Client: The target is a helix-turn-helix transcriptional regulator from Psychrobacter.

Target sequence: MTTKEIKQIHDINPIGMMRAKQVLELVPFGRASLWKFAKSGQFPQPIRVTGGITAWRNQDVIDWLEAQSAANDAEV

Starting nanobody: QVQLQESGGGLVQPGGSLRLSCAASGFTFSDYWMYWVRQAPEKGLEWVSTIMAKRNRAYYKDSVKGRFTVSRDNAKNTLYLQMNSLKPEDAAQYYCARQNPNIFSEDPYAYRGQGTQVTVSS

In silico complex, binder last:
């Protein structure tokens, strides 16, 4: 089993978009959960760009990561 | 302790409008993503809408897009759901929910209030 490094929020360019592979480098869950959480509204929903490509706004992923970090810090 | 109190439900005719409110306390409201979820009789919880903590961006279930608008007033610790063009299939108990810090939880909407009933009848 390979340990996956999670990038710091500060390393994410807030301008731009990322695809599922890049999102999965930033979050502690796998591809199936990514689509489940996006569909359920728990994670940012992606947008469809030209050619049927699905991507997430970097700003939305950053907002989610910051909120998740704040929520964990508020727990004992 | 997290407290959420929904209000504003009631009986409306198809095509009518309602505005739901959710008063929040016991946590720093502006730090959390907030959700509206609903439950019809003998059905599971259904996600309706999400609003981000710090950005003015929201997401909606496809069937409510264009009809429902979620908003928040962080100064008043209040979440809102404006529901227009209501349909019989929108009838449900509506709950506001706070982001769950446990991302692996089997109940992602565990932090929710008692709900408010929306009834749509012709």
């Amino acid at each position: 089993m390979t340990t996956k490094e999670i990038k710091q929020i500060h390393d994410i360019n807030p301008i731009g978009m990322m695809r599922a592979k890049q999102v999965l480098e930033l979050v502690p869950f796998g591809r199936a959960s990514l689509w489940k959480f996006a569909k359920s509204g728990q994670f940012p929903q992606p947008i469809r760009v030209t050619g049927g490509i699905t991507a997430w706004r970097n700003q939305d992923v950053i907002d989610w990561l910051e909120a998740q970090s704040a929520a964990n810090d508020a727990e004992v | 302790q997290v407290q959420l109190q929904e209000s504003g439900g009631g009986l409306v005719q198809p095509g009518g409008s309602l505005r739901l409110s959710c008063a929040a306390s016991g946590f720093t409201f502006s730090d959390y993503w907030m959700y509206w979820v609903r439950q019809a009789p003998e059905k599971g919880l259904e996600w309706v809408s999400t609003i981000m903590a710090k950005r003015n961006r929201a997401y909606y279930k496809d069937s409510v897009k264009g009809r429902f608008t979620v908003s928040r007033d962080n100064a008043k610790n209040t979440l809102y759901l404006q529901m227009n063009s209501l349909k019989p299939e929108d009838a449900a108990q509506y709950y506001c929910a706070r982001q769950n810090p446990n991302i692996f939880s089997e109940d992602p909407y565990a932090y929710r209030g008692q709900g408010t009933q929306v009834t749509v009848s012709s």

Consultant: Every structure and outcome discussed here comes from prediction, not from measurement.

Client: The first round is R57→W in CDR2, numbering sequentially along each chain. Binder R57 forms a salt bridge with target D60 but lies near the target's own R57. Should this mutation be avoided?

Consultant: Yes, predicted binding drops. The mutant cannot be placed reliably on the target, so its contacts are unknown. Losing the salt bridge probably costs more than relieving the repulsion between arginines gains. The starting design stays as the template, the design each mutation is made on.

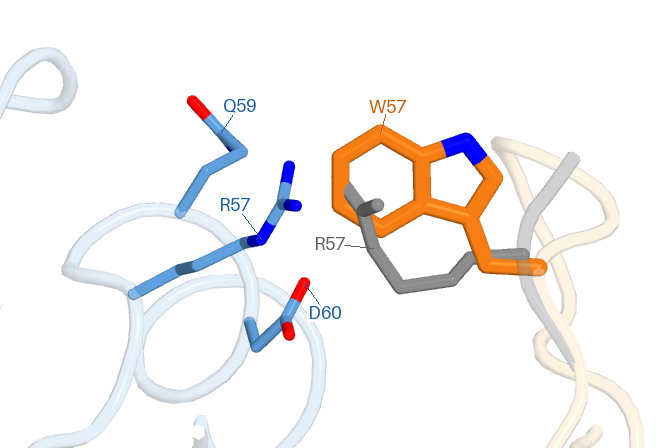
Binder R57→W beside target R57, Q59 and D60, with the old side chain gray, the new one orange and target residues blue. Only one of the repeated predictions is pictured each time, with dashes for its possible hydrogen bonds; the text follows the consensus of the predictions, so the two can differ.

Client: Binder Y109 in CDR3 hydrogen-bonds to the backbone of target S40. Does Y109→F give the target a stronger partner than the template?

Consultant: No, an equivalent one is predicted, and the template keeps tyrosine. Phenylalanine lacks the hydroxyl and only grazes target S40 and Q42, which suggests that the hydrogen bond adds little as long as the ring remains.

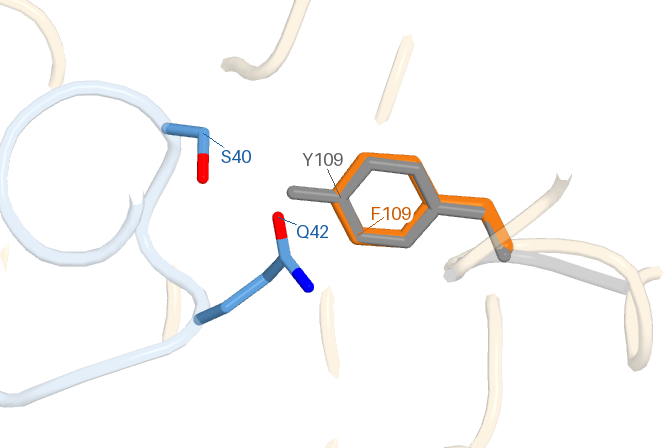
Binder Y109→F beside target S40 and Q42.

Client: Is Y109→R, replacing that same partner of target S40, a favorable change?

Consultant: No, it is predicted to be unfavorable, and tyrosine stays. No dependable bound arrangement emerges. Since phenylalanine is tolerated, the position seems to suit an aromatic ring better than a flexible, charged chain.

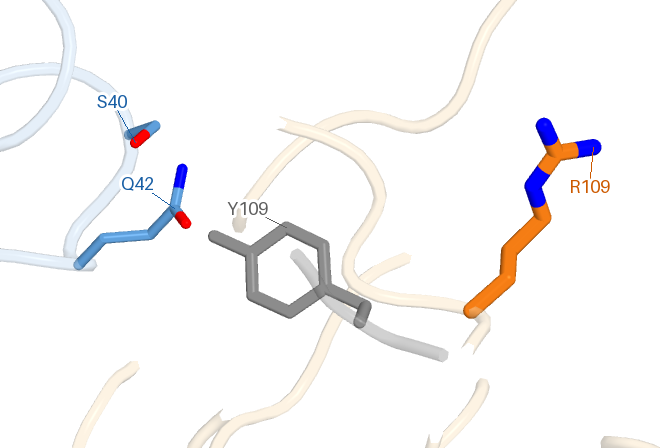
Binder Y109→R beside target S40 and Q42.

Client: Binder I103 in CDR3 rests against target P28, F29 and W64. Should I103→R be avoided?

Consultant: Yes, modeled binding drops, so the template is unchanged. The complex is too uncertain to assign new contacts. Those target residues form a nonpolar patch, where burying a charge is likely to be costly.

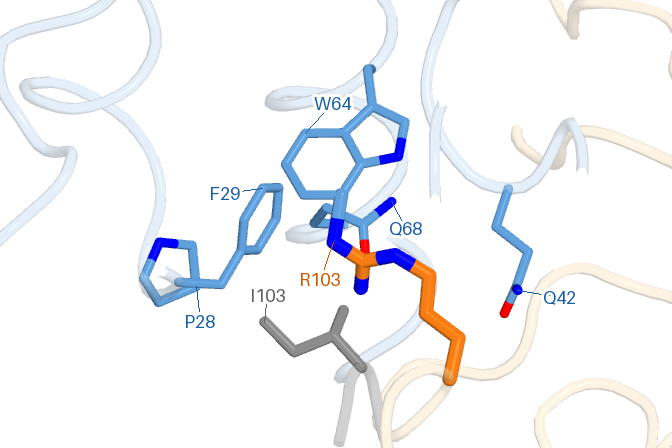
Binder I103→R among target P28, F29, Q42, W64 and Q68.

Client: In CDR2, binder Y59 lies against target P44 and Q45 and hydrogen-bonds to D60. Does Y59→N make a stronger partner?

Consultant: Yes, a stronger one is predicted, and N59 enters the template. Asparagine still touches target Q45 and now hydrogen-bonds to its backbone, while the backbone of binder A53 gains a hydrogen bond to target D63. A short amide suits an exposed loop backbone and may let CDR2 settle more closely.

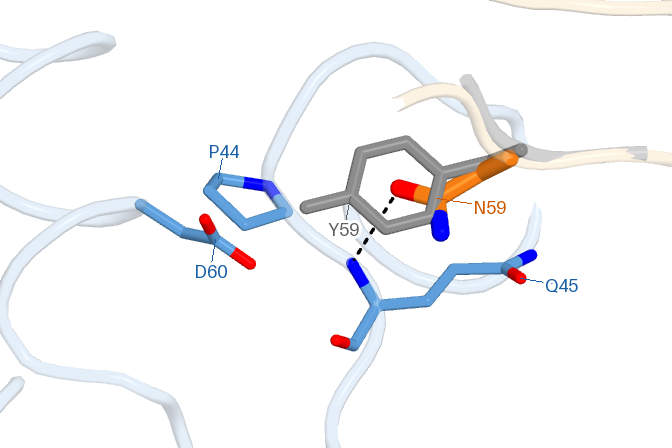
Binder Y59→N beside target P44, Q45 and D60.

Client: In this template, binder I103 touches target P28, F29, W64 and Q68. Is I103→N favorable?

Consultant: No, the prediction is unfavorable, and isoleucine stays. Asparagine makes no lasting contact, although binder F104 and S105 now reach target F37. Even an uncharged polar group appears to be a poor match for this patch.

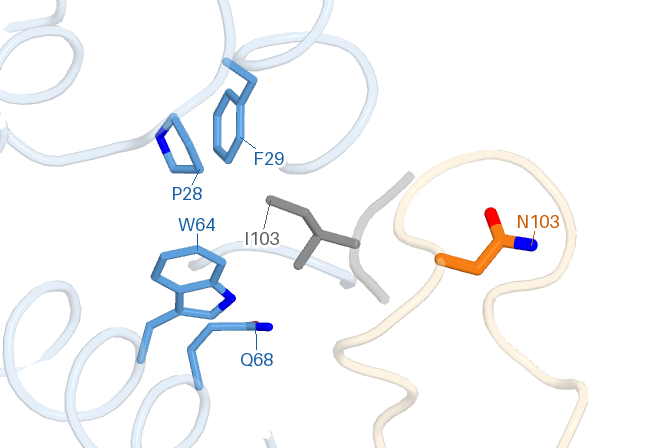
Binder I103→N among target P28, F29, W64 and Q68.

Client: Binder Q99 in CDR3 touches target A67 and hydrogen-bonds to Q68. Should I avoid Q99→V?

Consultant: Yes, binding is expected to drop, so glutamine is retained. The mutant has no trustworthy placement on the target. Valine is shorter, branched and unable to form a side-chain hydrogen bond, and any of these could unsettle the loop.

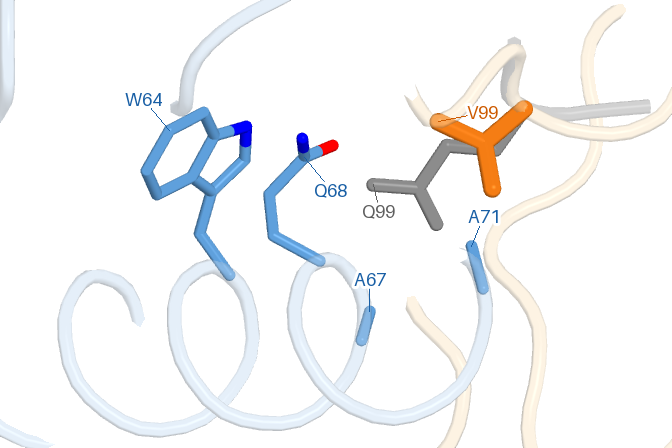
Binder Q99→V near target W64, A67, Q68 and A71.

Client: Binder D31 in CDR1 only brushes target A67 and A70. Does D31→Y give the target a stronger partner?

Consultant: Yes, a far stronger one by prediction, and Y31 joins N59 in the template. Tyrosine also just brushes those alanines, so its own contacts do not explain the gain. Elsewhere, binder K54 and R55 form salt bridges with target E66 and D63 respectively, while D63 loses hydrogen bonds to binder W33 and the backbones of A53 and K54. Removing a negative charge near this acidic helix may allow a better fit.

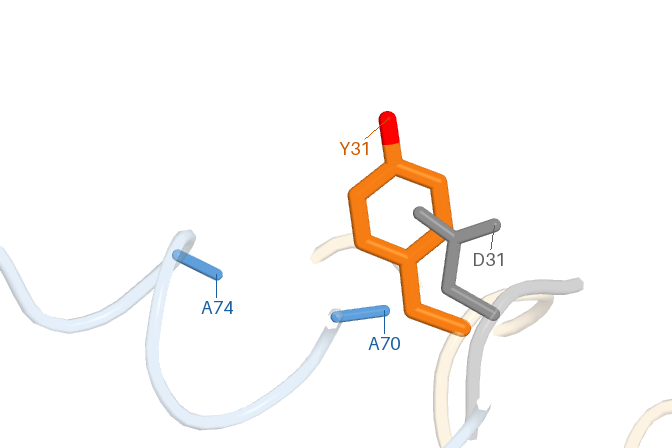
Binder D31→Y near target A70 and A74.

Client: Its CDR1 neighbor Y32 sits against target A71. Is Y32→A a favorable change?

Consultant: No, it is predicted to be strongly unfavorable, and Y32 stays. Alanine loses touch with the target, and a new contact between binder Q99 and target A67 does not compensate. A large ring is probably needed to cover the helix where its side chains are so small.

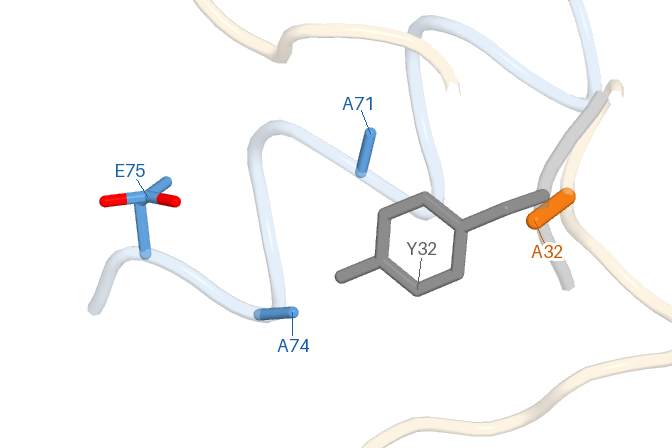
Binder Y32→A near target A71, A74 and E75.

Client: Binder I103 now leans on target F37 and W64. Should I103→P be avoided?

Consultant: Yes, computed binding drops sharply, and the template stands. Proline only skims target F37 and Q68. Besides giving up the packing against W64, it may force an unsuitable bend in CDR3.

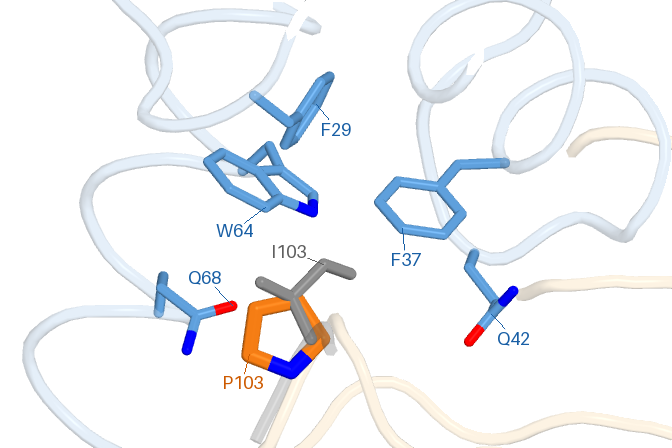
Binder I103→P among target F29, F37, Q42, W64 and Q68.

Client: At that same contact with target F37 and W64, does I103→T make a stronger partner?

Consultant: No, a weaker one is predicted, so it is not kept. Threonine touches target F29 and F37 and hydrogen-bonds to Q68, but no longer meets W64. It is branched like isoleucine, which suggests that nonpolar bulk matters more here than an added hydrogen bond.

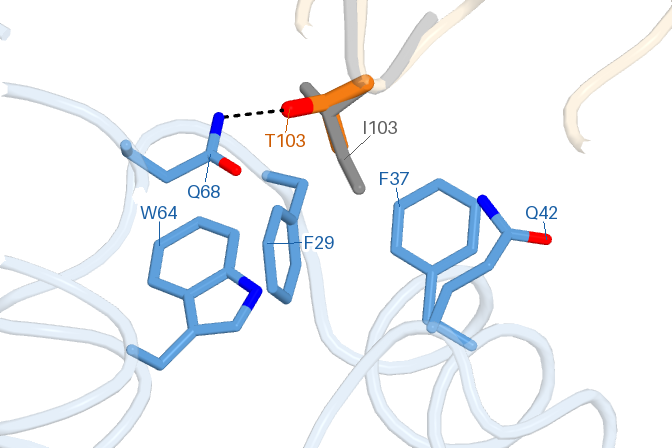
Binder I103→T among target F29, F37, Q42, W64 and Q68.

Client: Binder K54 in CDR2 forms a salt bridge with target E66. Is K54→S favorable?

Consultant: No, the modeled effect is unfavorable, and lysine stays. Serine has no stable contact, and binder R55 also loses its packing and salt bridge with target D63. The long, positive lysine may help hold this whole stretch against the acidic helix.

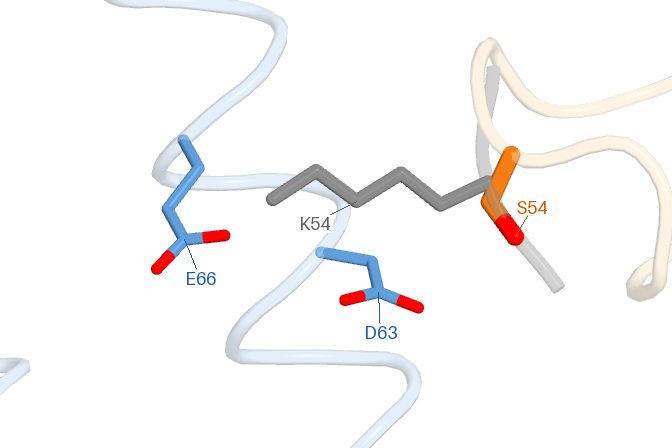
Binder K54→S near target D63 and E66.

Client: Binder P108 in CDR3 rests on target Q42. Is P108→Q one to avoid?

Consultant: Yes, predicted binding falls, and proline is retained. Glutamine rests on Q42 too, so the contacts leave the loss unexplained. Proline's rigidity may help shape the loop.

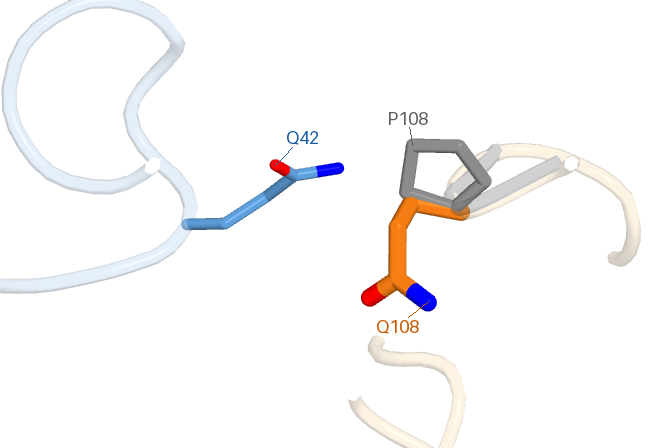
Binder P108→Q beside target Q42.

Client: Binder N56 in CDR2 has no consistent contact with the target. Does N56→D produce a stronger partner?

Consultant: No, a weaker one is expected, and N56 stays. Aspartate makes no lasting contact either, while binder W33 picks up one with target D63. Neither accounts for the loss, though added negative charge could be unwelcome on a loop facing target D60, D63 and E66.

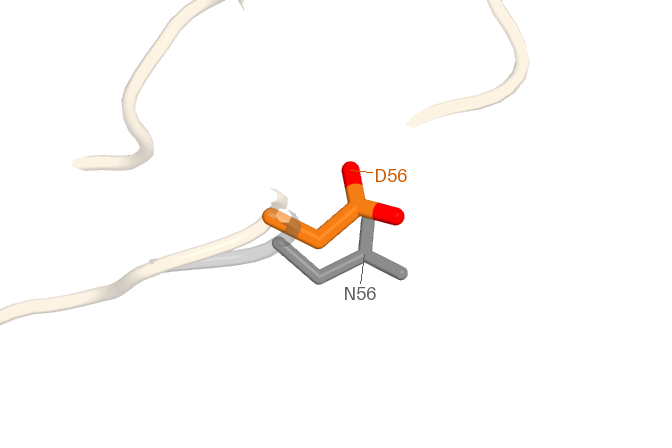
Binder N56→D, with no target residue close enough to be drawn.

Client: Binder Y35 in CDR1 lies against target Q42. Is Y35→S favorable for binding?

Consultant: No, it is computed to be unfavorable, so tyrosine remains. Serine falls out of contact, and the backbone of binder P101 loses its hydrogen bond to target Q68. Binder W33, Y60 and Q99 gain contacts with target D63, Q45 and G41 respectively, but these apparently cannot replace the support from the ring.

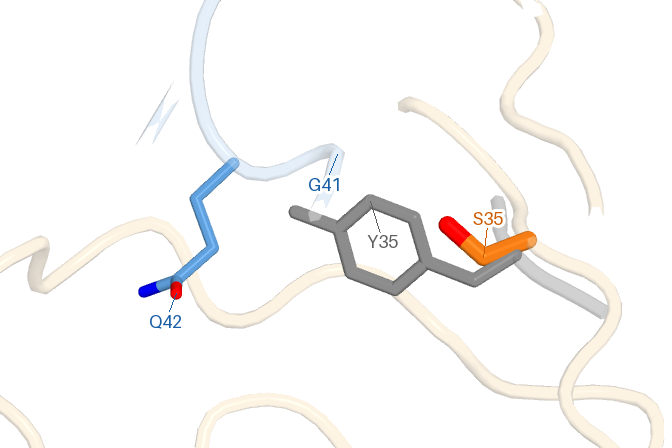
Binder Y35→S near target G41 and Q42.

Client: In the current template, binder Q99 only grazes target A67, Q68 and A71. Should Q99→G be avoided?

Consultant: Yes, predicted binding falls steeply, and Q99 stays. Glycine holds no contact, and although binder Y31 now meets target A70, binder Y35 and R55 lose their packing against target Q42 and D63. Taken with the valine result, this suggests that glutamine helps organize the binding loops despite its light contact.

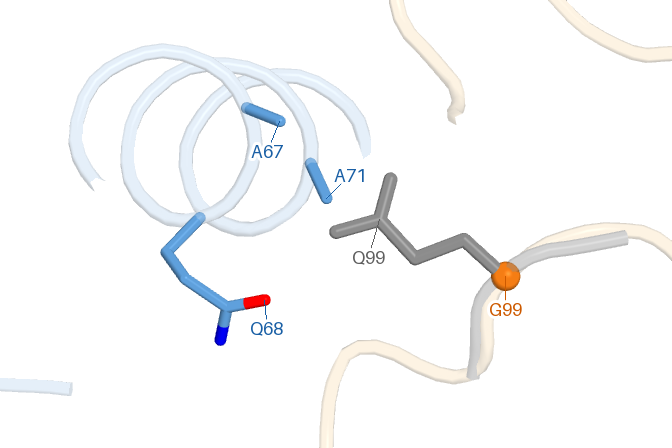
Binder Q99→G near target A67, Q68 and A71.

Client: Binder R57 still pairs with target D60, close to target R57. Does R57→Q give the target a stronger partner?

Consultant: No, the prediction is a weaker one, and arginine is kept. Glutamine scarcely reaches D60. Binder R55 forms a salt bridge there instead but loses its packing against target D63. As with tryptophan, the charge pair seems worth more than avoiding the nearby repulsion.

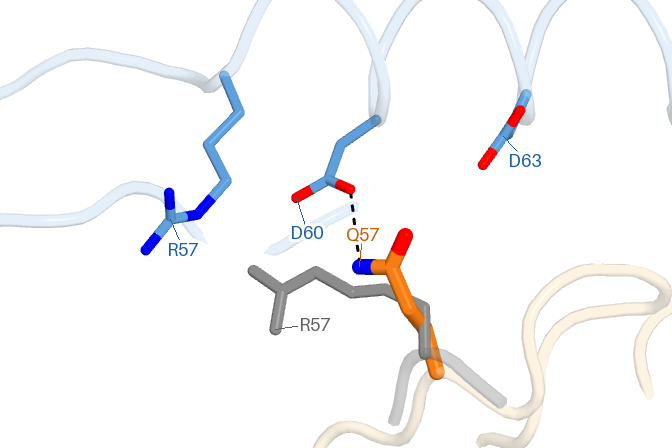
Binder R57→Q near target R57, D60 and D63.

Client: Binder Y31 makes only glancing contact with target A67 and A70. Is Y31→I a favorable change?

Consultant: Yes, it is predicted to be favorable, and I31 enters the template. Isoleucine settles against target A70, and the backbone of binder Y60 gains a hydrogen bond to target Q45. The position stays uncharged, and a compact aliphatic group probably fits alanine's methyl better than the ring does.

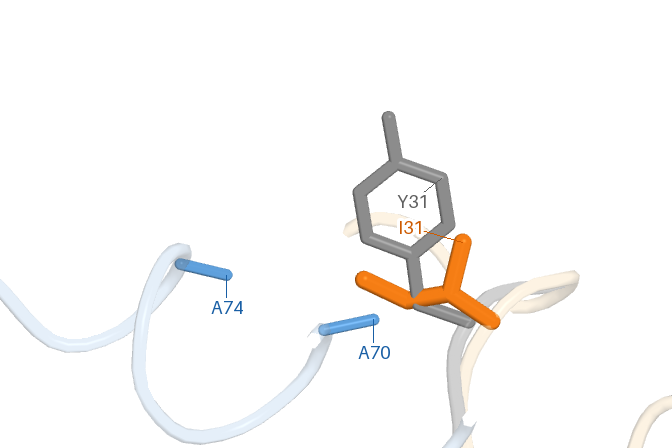
Binder Y31→I near target A70 and A74.

Client: Which design comes out best overall?

Consultant: The one carrying D31→I and Y59→N, which is predicted to bind far better than the starting nanobody and has a confidently modeled interface.

Final sequence: QVQLQESGGGLVQPGGSLRLSCAASGFTFSIYWMYWVRQAPEKGLEWVSTIMAKRNRANYKDSVKGRFTVSRDNAKNTLYLQMNSLKPEDAAQYYCARQNPNIFSEDPYAYRGQGTQVTVSS

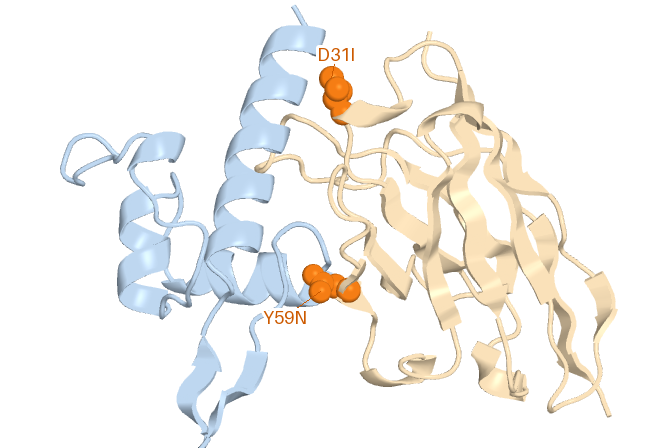
The whole final complex, with the target pale blue, the binder pale orange and the changed binder side chains I31 and N59 as orange spheres.

Client: What does this target want from a binder?

Consultant: The predictions favor nonpolar cover for target W64 and its surroundings. In the final design, binder I103 meets target F29 and W64, and isoleucine fares better there than arginine, asparagine, threonine or proline. Along the target's alanine-rich helix face, they favor an aliphatic side chain at binder position 31 against A70, and the ring of binder Y32 against A71.

In CDR2, they favor long, positive side chains, with binder K54, R55 and R57 pairing with target E66, D63 and D60. Along the target's stretch from S40 to Q45, they favor a short amide at binder position 59, Y35 and P108 against target Q42, and an aromatic ring at binder position 109.

Binder W33 covers target F43, P44, W64 and A67, and binder W47, T50, M52, Y60, R98 and P101 add further contacts. Like R55, these are never mutated, so their importance is inferred from structure alone.

The predictions argue against acidic residues at binder positions 31 and 56, against removing the charges of K54 or R57, and against trimming Y32, Y35 or Q99. Positions 31 and 99 also suggest that a residue with little direct contact can have a large effect on predicted binding.